The starting design is a 94-residue minibinder set against a DUF1934 domain-containing protein from Proteocatella.

Target sequence: MKEIVIKIKTVQYDNATKMSDVIELTTEAKYFKKNSSHYLIYEESELSGLEDTTTKIKMTGSKVELKRIGKHDSEMVFEKDRRFESLMTTPMGNIPLEILTNRISFSQQDEPFNLDLEVEYSISLKGLFQGKNVMKIEVI

Starting binder sequence: MKIETLKRSFPVPKEDVPEFIKEAIEIFKEYGIKDYKIEEVPEDEDISKFYKDNSGYARIRFTFDVDEDKTSAVALAIKQIKSLLLKLNLKSLK

Computed backbone of the complex, before any changes:
């Protein structure tokens, strides 16, 4: 495993309020390759609303799988033009989660070491939220 | 101890920027937040490829260097700032 520092930038646009929230967080992460897949592992923060949560990202070809484990369990699968459906667990019960991936861009270089991931997607939490997100991760 | 760098930014109607900043400073004072930076994001700085702020808005960025002891206070302050922004935007629609 390689220990790295990443910058995570998230742009979230709320369809109802028409306001965009932009968050940039710098954190330590672990990176490794296994077979044809690339993995990022990092601890989330209360600053992003995800305290006591580990995020694991698996990047394989044109597919990105994001899994959160701990206090905020969830899974999102990103694949161009794929509608991914799941449930988000809340204190009020399970809420249908829908992801439609618009674009994925991933590149990784060993020397000099570099990694760049960008995912654009639409997200819907039934009855609570509908919007568009961009998540960009890069090595510092 | 873990120190995190956080940047959060929001679109604010240009006419409301002075009030927004003033109220944001009062929120930081209420939650005991002393180490922060407030700036206007340059108009040529892209936030995403698919979304741009409307021309009547300035984007205001807060920067925090946050240790683990201050994380909850900053998180709560951010929630109050989002509530403030919602109120200002509702006023602008009238």
């Amino acid at each position: 495993m390689k220990e790295i520092v990443i910058k995570i930038k998230t742009v979230q646009y709320d369809n109802a309020t028409k306001m965009s929230d932009v968050i940039e967080l710098t954190t330590e992460a672990k990176y490794f390759k296994k077979n044809s897949s690339h993995y990022l592992i990092y601890e989330e923060s209360e600053l992003s609303g995800l305290e006591d949560t580990t995020t694991k990202i698996k990047m394989t070809g044109s597919k990105v799988e994001l899994k959160r484990i701990g206090k905020h369990d969830s899974e999102m699968v990103f694949e161009k033009d794929r509608r991914f459906e799941s449930l988000m667990t809340t204190p009020m019960g399970n809420i249908p989660l829908e992801i439609l991936t618009n674009r994925i861009s991933f590149s990784q270089q060993d020397e000099p070491f570099n990694l760049d991931l960008e995912v654009e997607y639409s997200i819907s939490l039934k009855g609570l939220f509908q919007g568009k997100n961009v998540m960009k991760i890069e090595v510092i | 101890m873990k120190i995190e760098t956080l940047k959060r930014s929001f679109p604010v109607p240009k006419e409301d920027v002075p009030e927004f900043i003033k109220e944001a400073i009062e929120i930081f004072k209420e939650y005991g937040i002393k180490d922060y930076k407030i700036e206007e994001v340059p108009e040529d700085e892209d936030i995403s490829k698919f979304y741009k702020d409307n021309s009547g808005y300035a984007r205001i960025r807060f920067t925090f260097d946050v240790d683990e002891d201050k994380t909850s206070a900053v998180a709560l302050a951010i929630k109050q700032i989002k509530s403030l922004l919602l109120k200002l935007n509702l006023k602008s629609l009238k």

All the structures and binding effects described here come from computation, and none has been measured.

The binder's first strand runs alongside a target strand, with binder Thr5, Lys7 and Ser9 making backbone hydrogen bonds to target Thr26, Glu24 and Val22. On one side of this pairing, binder Leu6, Val66, Thr71 and Val74 gather around target Leu47, while binder Ser72 hydrogen-bonds to target Glu46. On the other, the binder's second helix and the following loop lie across the target's sheet, near Val11, Tyr13 and Val134. Binder Arg8 and Lys82 form salt bridges with target Asp21.

## Step 1: Positions 2 and 49

Lys2Arg + Lys49Arg is predicted to strengthen binding and becomes the running best. In the binder's N-terminal loop, Arg2 keeps lysine's hydrogen bond to target Thr27, rests against target Glu43 and reaches the backbone of Glu43 and Glu44. Arginine's broad guanidinium group suits such bridging. Binder residue 49, in the second helix, stays near the like-charged target Arg103. The new contacts point to Arg2, but neither substitution is tested alone.

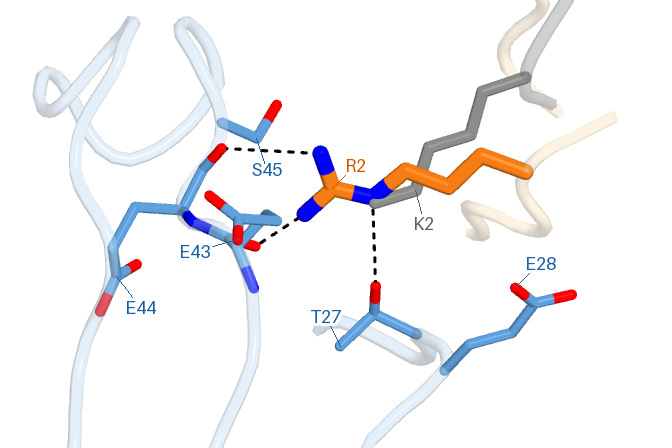
Lys2Arg near target Thr27, Glu43 and Glu44, with the old side chain in gray, the new one in orange and target residues in blue. Each close-up shows one of several predicted models, with close polar atoms joined by dashes; the description keeps to bonds found in a majority of the models.

## Step 2: Positions 4 and 10

Glu4Pro + Phe10Leu is predicted to be neutral, so the running best stands. Both sit in the binder's first strand. Proline gives up glutamate's hydrogen bond to target Ser45, and binder Arg2 loses its hold on target Glu43 and Glu44. Leu10, however, settles against target Met19 and Asp21, where phenylalanine only grazed Asp21. Gains and losses may cancel.

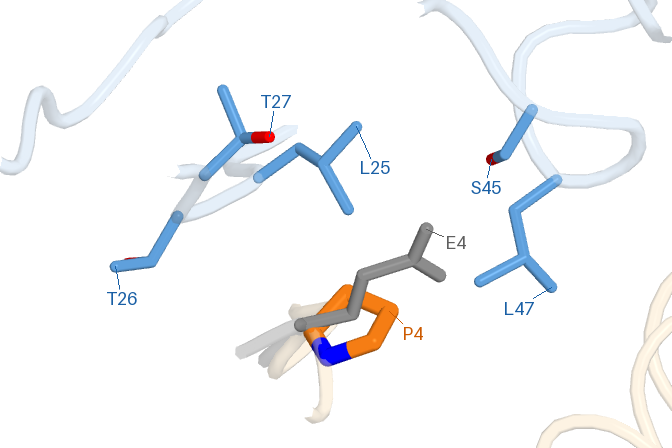
Glu4Pro beside target Leu25, Thr26 and Ser45.

## Step 3: Positions 7 and 11

Computed binding goes down with Lys7Tyr + Pro11Tyr, and the pair is dropped. Tyr7 preserves the strand pairing and side-chain contact with target Glu24, but has no positive charge to complement it. Tyr11 only brushes target Ser20, much as proline did, and binder Arg59 loses its hydrogen bonds to that serine. Either substitution could be responsible.

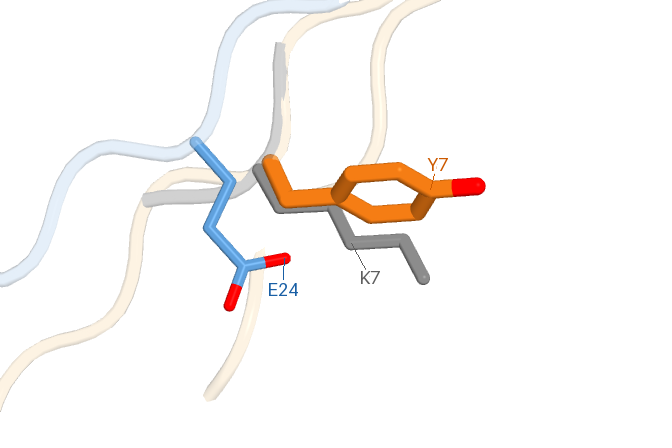
Lys7Tyr opposite target Glu24.

## Step 4: Position 52

Lys52Asp underperforms the running best in silico and is not kept. This binder loop lysine has no stable contact, whereas aspartate touches target Tyr13 and hydrogen-bonds to target Ser20. Meanwhile, binder Arg59 loses a hydrogen bond to Ser20 and binder Phe50 leaves target Glu120. The new bonds may simply displace existing ones, while adding negative charge near an acid-rich strand.

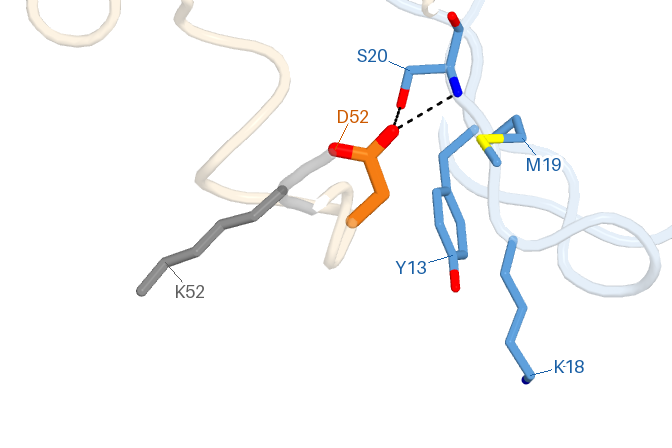
Lys52Asp near target Tyr13 and Ser20, with the old binder superimposed on the new pose.

## Step 5: Positions 49 and 53

Arg49Lys + Asp53Leu is predicted to diminish binding and is set aside. Restoring lysine takes binder residue 49 away from target Arg103, which should relieve repulsion, and the loop residue 53 loses only a glancing contact with target Ser20. These contacts do not explain the decline.

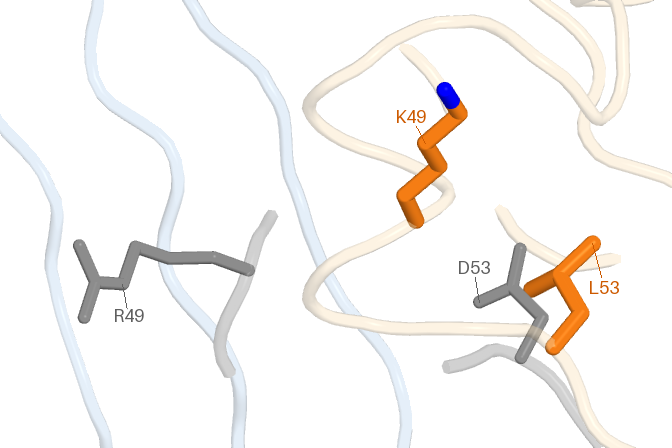
Arg49Lys + Asp53Leu, with the old binder superimposed on the new pose and no target residue near enough to draw.

## Step 6: Position 6

Leu6His is predicted to be deleterious, and leucine stays. Histidine still reaches target Leu47 from the binder's first strand, but its flat, polar ring is probably a poorer partner for that aliphatic side chain. Binder Arg2 also loses its contacts with target Glu43 and Glu44.

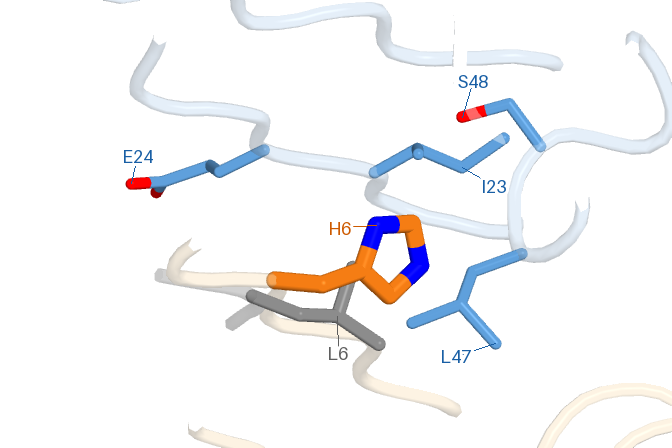
Leu6His among target Ile23, Glu24 and Leu47.

## Step 7: Position 50

With Phe50Glu, computed binding goes down sharply, so the running best is unchanged. In that design, phenylalanine extends from the binder's second helix to lie against target Glu120; glutamate finds no lasting partner. Replacing a broad nonpolar ring with a carboxylate near target Glu118 and Glu120 plausibly both removes packing and introduces repulsion.

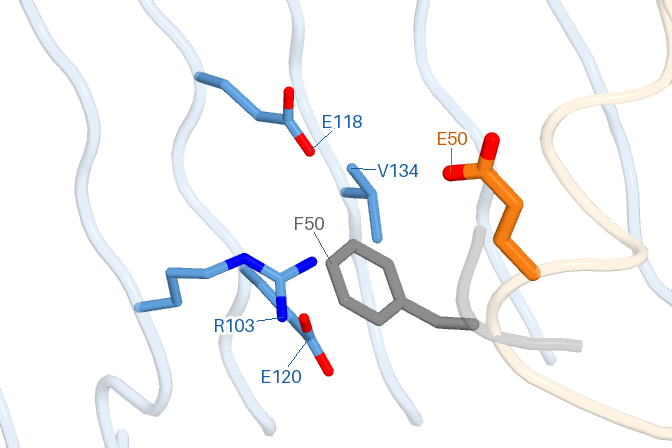
Phe50Glu near target Arg103, Glu118, Glu120 and Val134.

## Step 8: Positions 4 and 59

Glu4Lys + Arg59Ser is predicted to weaken binding and is not carried forward. Lys4 skims the target without glutamate's hydrogen bond to Ser45. In the binder's third strand, serine appears too short to replace arginine's hydrogen bonds to target Ser20. Binder Arg2 also lets go of target Glu43 and Glu44. New salt bridges from binder Asp44 and Asp46 to target Lys9 apparently do not compensate.

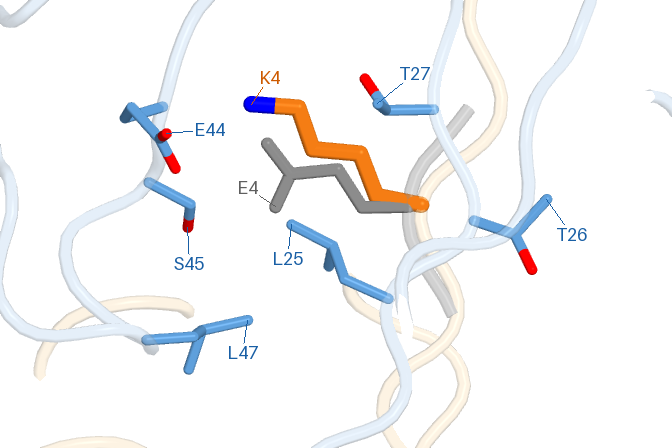
Glu4Lys near target Thr26, Thr27, Glu44 and Ser45.

## Step 9: Positions 51 and 72

Tyr51Asp + Ser72Pro underperforms in silico by a wide margin and is discarded. The binder's loop tyrosine covers target Val11 and Ser20, whereas aspartate offers only a hydrogen bond to Ser20. Proline removes the hydrogen bond from binder Ser72 to target Glu46 and may disturb the third helix. Both flanks of the interface lose something, and their shares cannot be separated.

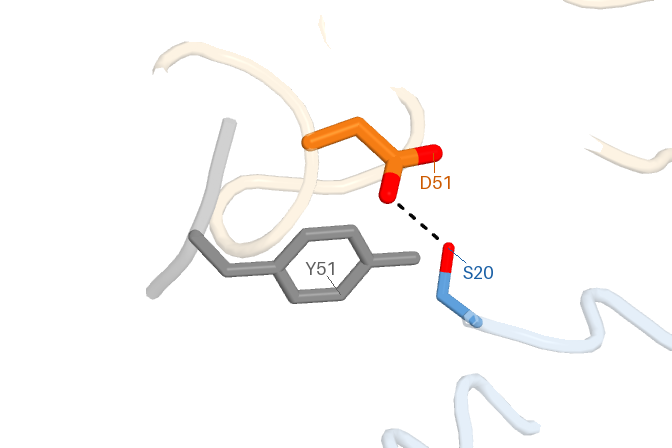
Tyr51Asp beside target Ser20, with the old binder superimposed on the new pose.

## Step 10: Positions 9 and 72

Ser9Val + Ser72Tyr is predicted to diminish binding greatly and is not retained. The pose shifts: binder Val9 pairs with target Ser20 instead of Val22, and Ile3 replaces Thr5 as the binder's partner for target Thr26. The strand has thus slipped by two residues. Binder Tyr72 also fails to keep serine's bond to target Glu46. The altered register is a likely cause, though this step cannot assign it to one substitution.

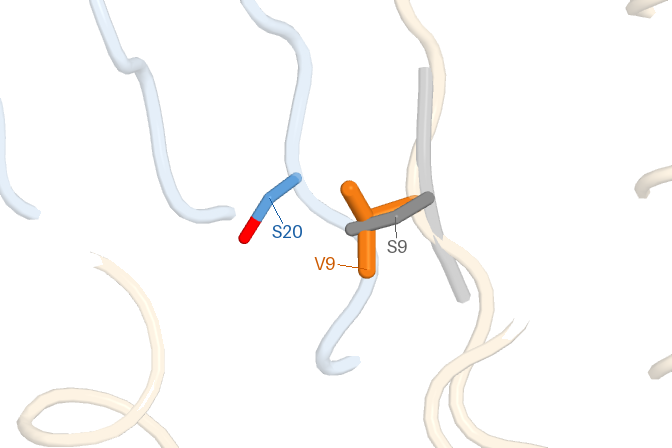
Ser9Val beside target Ser20, with the old binder superimposed on the new pose.

## Step 11: Position 7

Lys7Gly is predicted to weaken binding, so lysine remains. The backbone pairing with target Glu24 survives, but the side-chain contact disappears. Glycine also makes a strand more flexible, so the cost may lie in both lost packing and a less well-ordered binder edge.

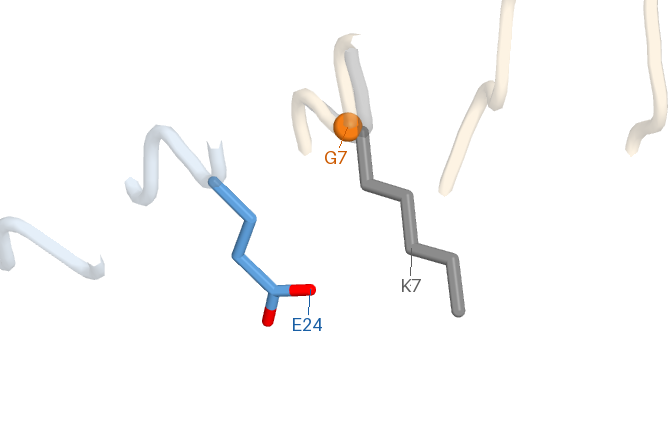
Lys7Gly opposite target Glu24.

## Step 12: Positions 2 and 7

Computed binding goes down for Arg2Glu + Lys7Val, leaving the running best in place. Binder Glu2 has none of arginine's contacts with target Thr27, Glu43 and Glu44. Val7 keeps both backbone pairing and packing with target Glu24. Together the substitutions remove positive charge facing an acidic surface, which may account for the result.

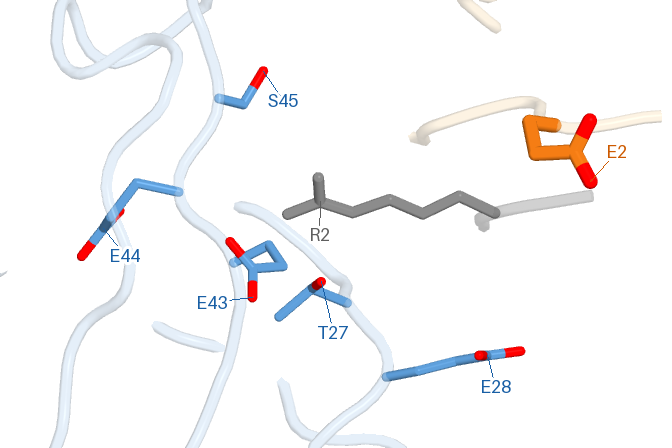
Arg2Glu near target Thr27, Glu28, Glu43 and Glu44.

## Step 13: Position 6

Leu6Val underperforms in silico and is dropped. Valine is nonpolar and still meets target Leu47, so the list of partners reveals little. Taken with histidine, the result suggests that this binder position needs leucine's reach and shape as well as its hydrophobicity.

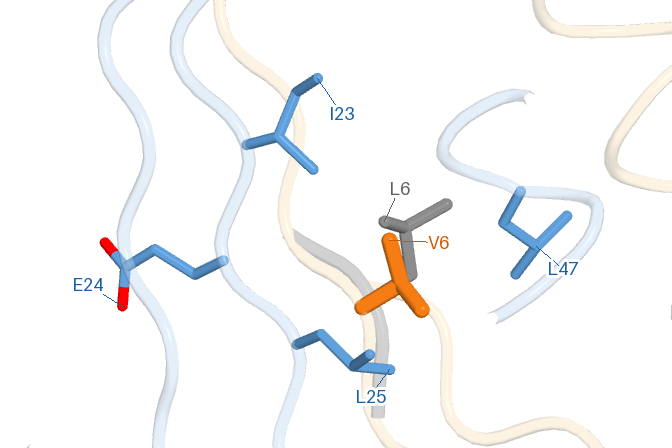
Leu6Val among target Ile23, Leu25 and Leu47.

## Step 14: Position 47

Ile47Ala is predicted to boost binding and becomes the running best. In the binder's second helix, isoleucine makes a backbone hydrogen bond to target Lys9, while alanine only lightly touches target Val11, Ser20 and Val22. The gains are elsewhere: binder Asp44 forms a salt bridge with target Lys9, and binder Arg8 and Phe10 lie against target Asp21. Binder Phe50 leaves target Glu120 and now covers Val11, Tyr13, Lys132 and Val134. Removing bulk may let the helix seat more comfortably on the sheet.

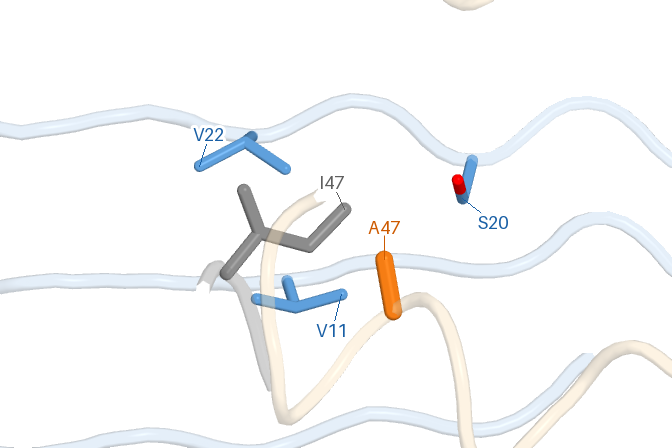
Ile47Ala near target Val11, Ser20 and Val22, with the old binder superimposed on the new pose.

## Step 15: Position 50

Phe50Trp leaves computed binding essentially unchanged and is not adopted. The binder's larger ring covers the same target residues, Val11, Tyr13, Lys132 and Val134, and extends to Asn133. The patch seems to accept either aromatic without rewarding the extra area.

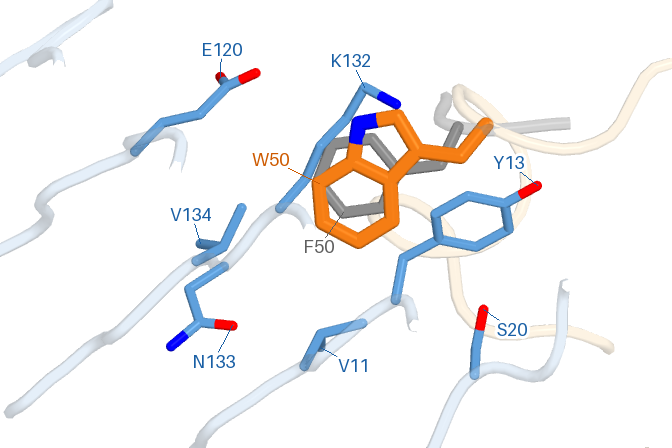
Phe50Trp over target Val11, Tyr13, Lys132, Asn133 and Val134.

## Step 16: Position 71

Thr71Met outperforms the running best in silico and takes its place. From the binder's third helix, methionine keeps threonine's contact with target Leu47 and also reaches target Ser45. Its longer, flexible, nonpolar side chain probably encloses the leucine more fully. The predicted gain comes even though binder Glu4 loses its hydrogen bond to Ser45.

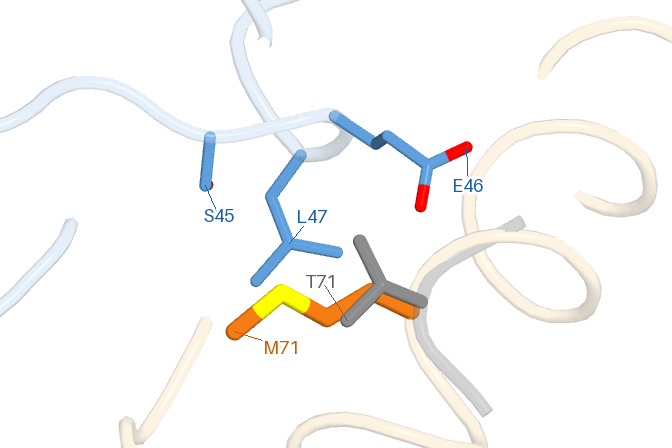
Thr71Met against target Ser45, Glu46 and Leu47.

## Step 17: Positions 7 and 74

Lys7Arg + Val74Phe is predicted to be strongly deleterious and is discarded. Binder Arg7 adds a salt bridge to target Glu24, and Phe74, in the third helix, still contacts target Leu47. Nothing in those contacts explains so large a drop. Phenylalanine may crowd the cluster around Leu47, but the pair does not isolate that effect.

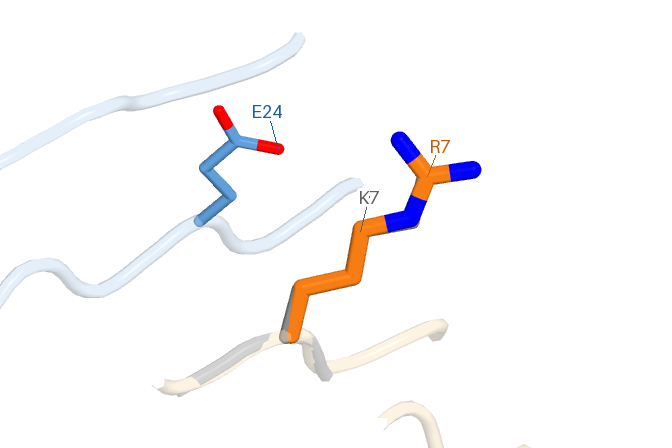
Lys7Arg opposite target Glu24.

## Step 18: Position 9

Ser9Leu is predicted to weaken binding severely, and serine stays. Binder residue 9 loses its backbone pairing with target Val22 and only grazes Ser20. The disruption runs along the strand, separating binder Thr5 from target Thr26 and binder Lys7 from target Glu24. Since the valine-containing variant also loses this register, a larger nonpolar side chain here seems incompatible with the original pairing.

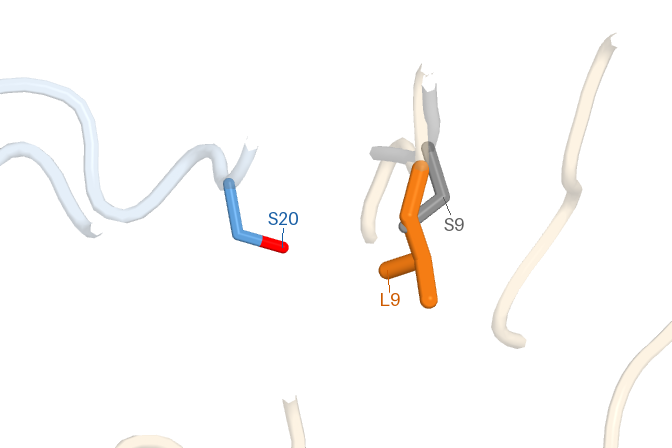
Ser9Leu near target Ser20, with the old binder superimposed on the new pose.

## Step 19: Position 50

Phe50Trp, now on the Met71 background, is again predicted to be neutral and is not kept. Tryptophan adds target Asn133 to the patch that phenylalanine covers. Binder Arg2 and Glu4 regain hydrogen bonds to target Glu43 and Ser45, with no clear computed benefit.

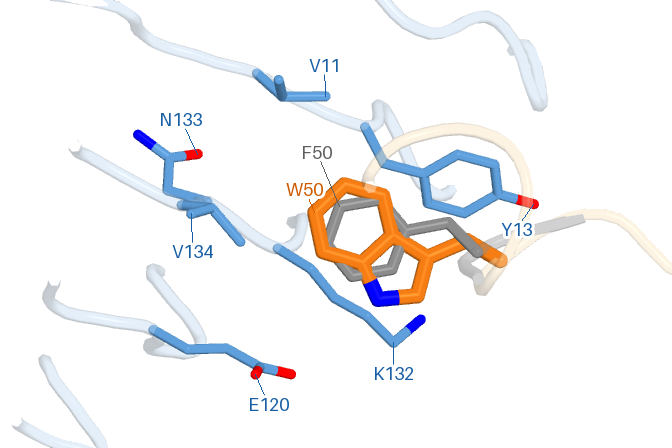
Phe50Trp above target Val11, Tyr13, Asn133 and Val134.

## The resulting design

The best design overall carries Lys2Arg + Ile47Ala + Lys49Arg + Thr71Met. It far outperforms the starting design in silico, and its interface is predicted with confidence.

Final binder sequence: MRIETLKRSFPVPKEDVPEFIKEAIEIFKEYGIKDYKIEEVPEDEDASRFYKDNSGYARIRFTFDVDEDKMSAVALAIKQIKSLLLKLNLKSLK

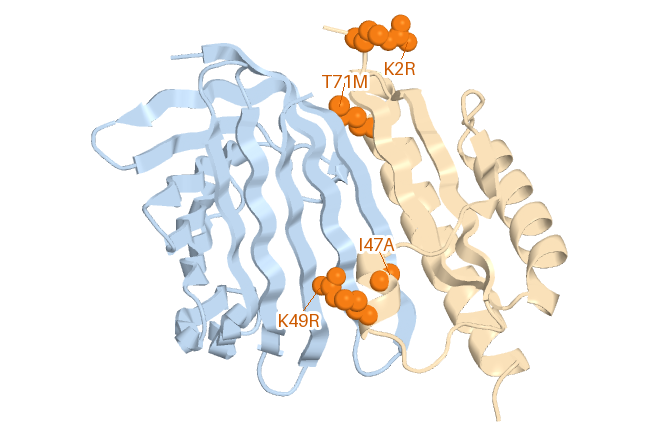
The final complex, with the target in pale blue, the binder in pale orange and the side chains that differ from the start as orange spheres.

## What the predictions favor

The predictions favor a binder strand held in register, with residues 5, 7 and 9 paired to target Thr26, Glu24 and Val22. Keep the small Ser9, since both designs with a larger nonpolar residue there suffer heavy computed losses. Lys7 is the safest choice opposite target Glu24, although only glycine is tested there alone.

Target Leu47 appears to want a closely fitted nonpolar surround: binder Leu6, Val66, Val74 and Met71. Avoid shortening residue 6 or making it polar, and treat extra bulk at 74 with caution. Nearby, binder Ser72 hydrogen-bonds to target Glu46, and it is replaced only in pairs that fare much worse.

Over the target's sheet, the predictions favor a small side chain at binder position 47 and an aromatic at 50, where phenylalanine suffices and glutamate is very costly. Binder Tyr51 and Arg59 both engage target Ser20 and are worth retaining, though their roles are not isolated. Avoid aspartate at 52.

Charge is best matched locally. In the final model, binder Arg8 and Lys82 pair with target Asp21, binder Asp44 and Asp46 with target Lys9, and binder Arg49 with target Glu120. Arginines at 2 and 49 are favored together, although Arg2 has no steady contact in that model. Throughout, added contacts alone are a poor guide to predicted binding, and preserving the strand register and side-chain fit appears to matter more.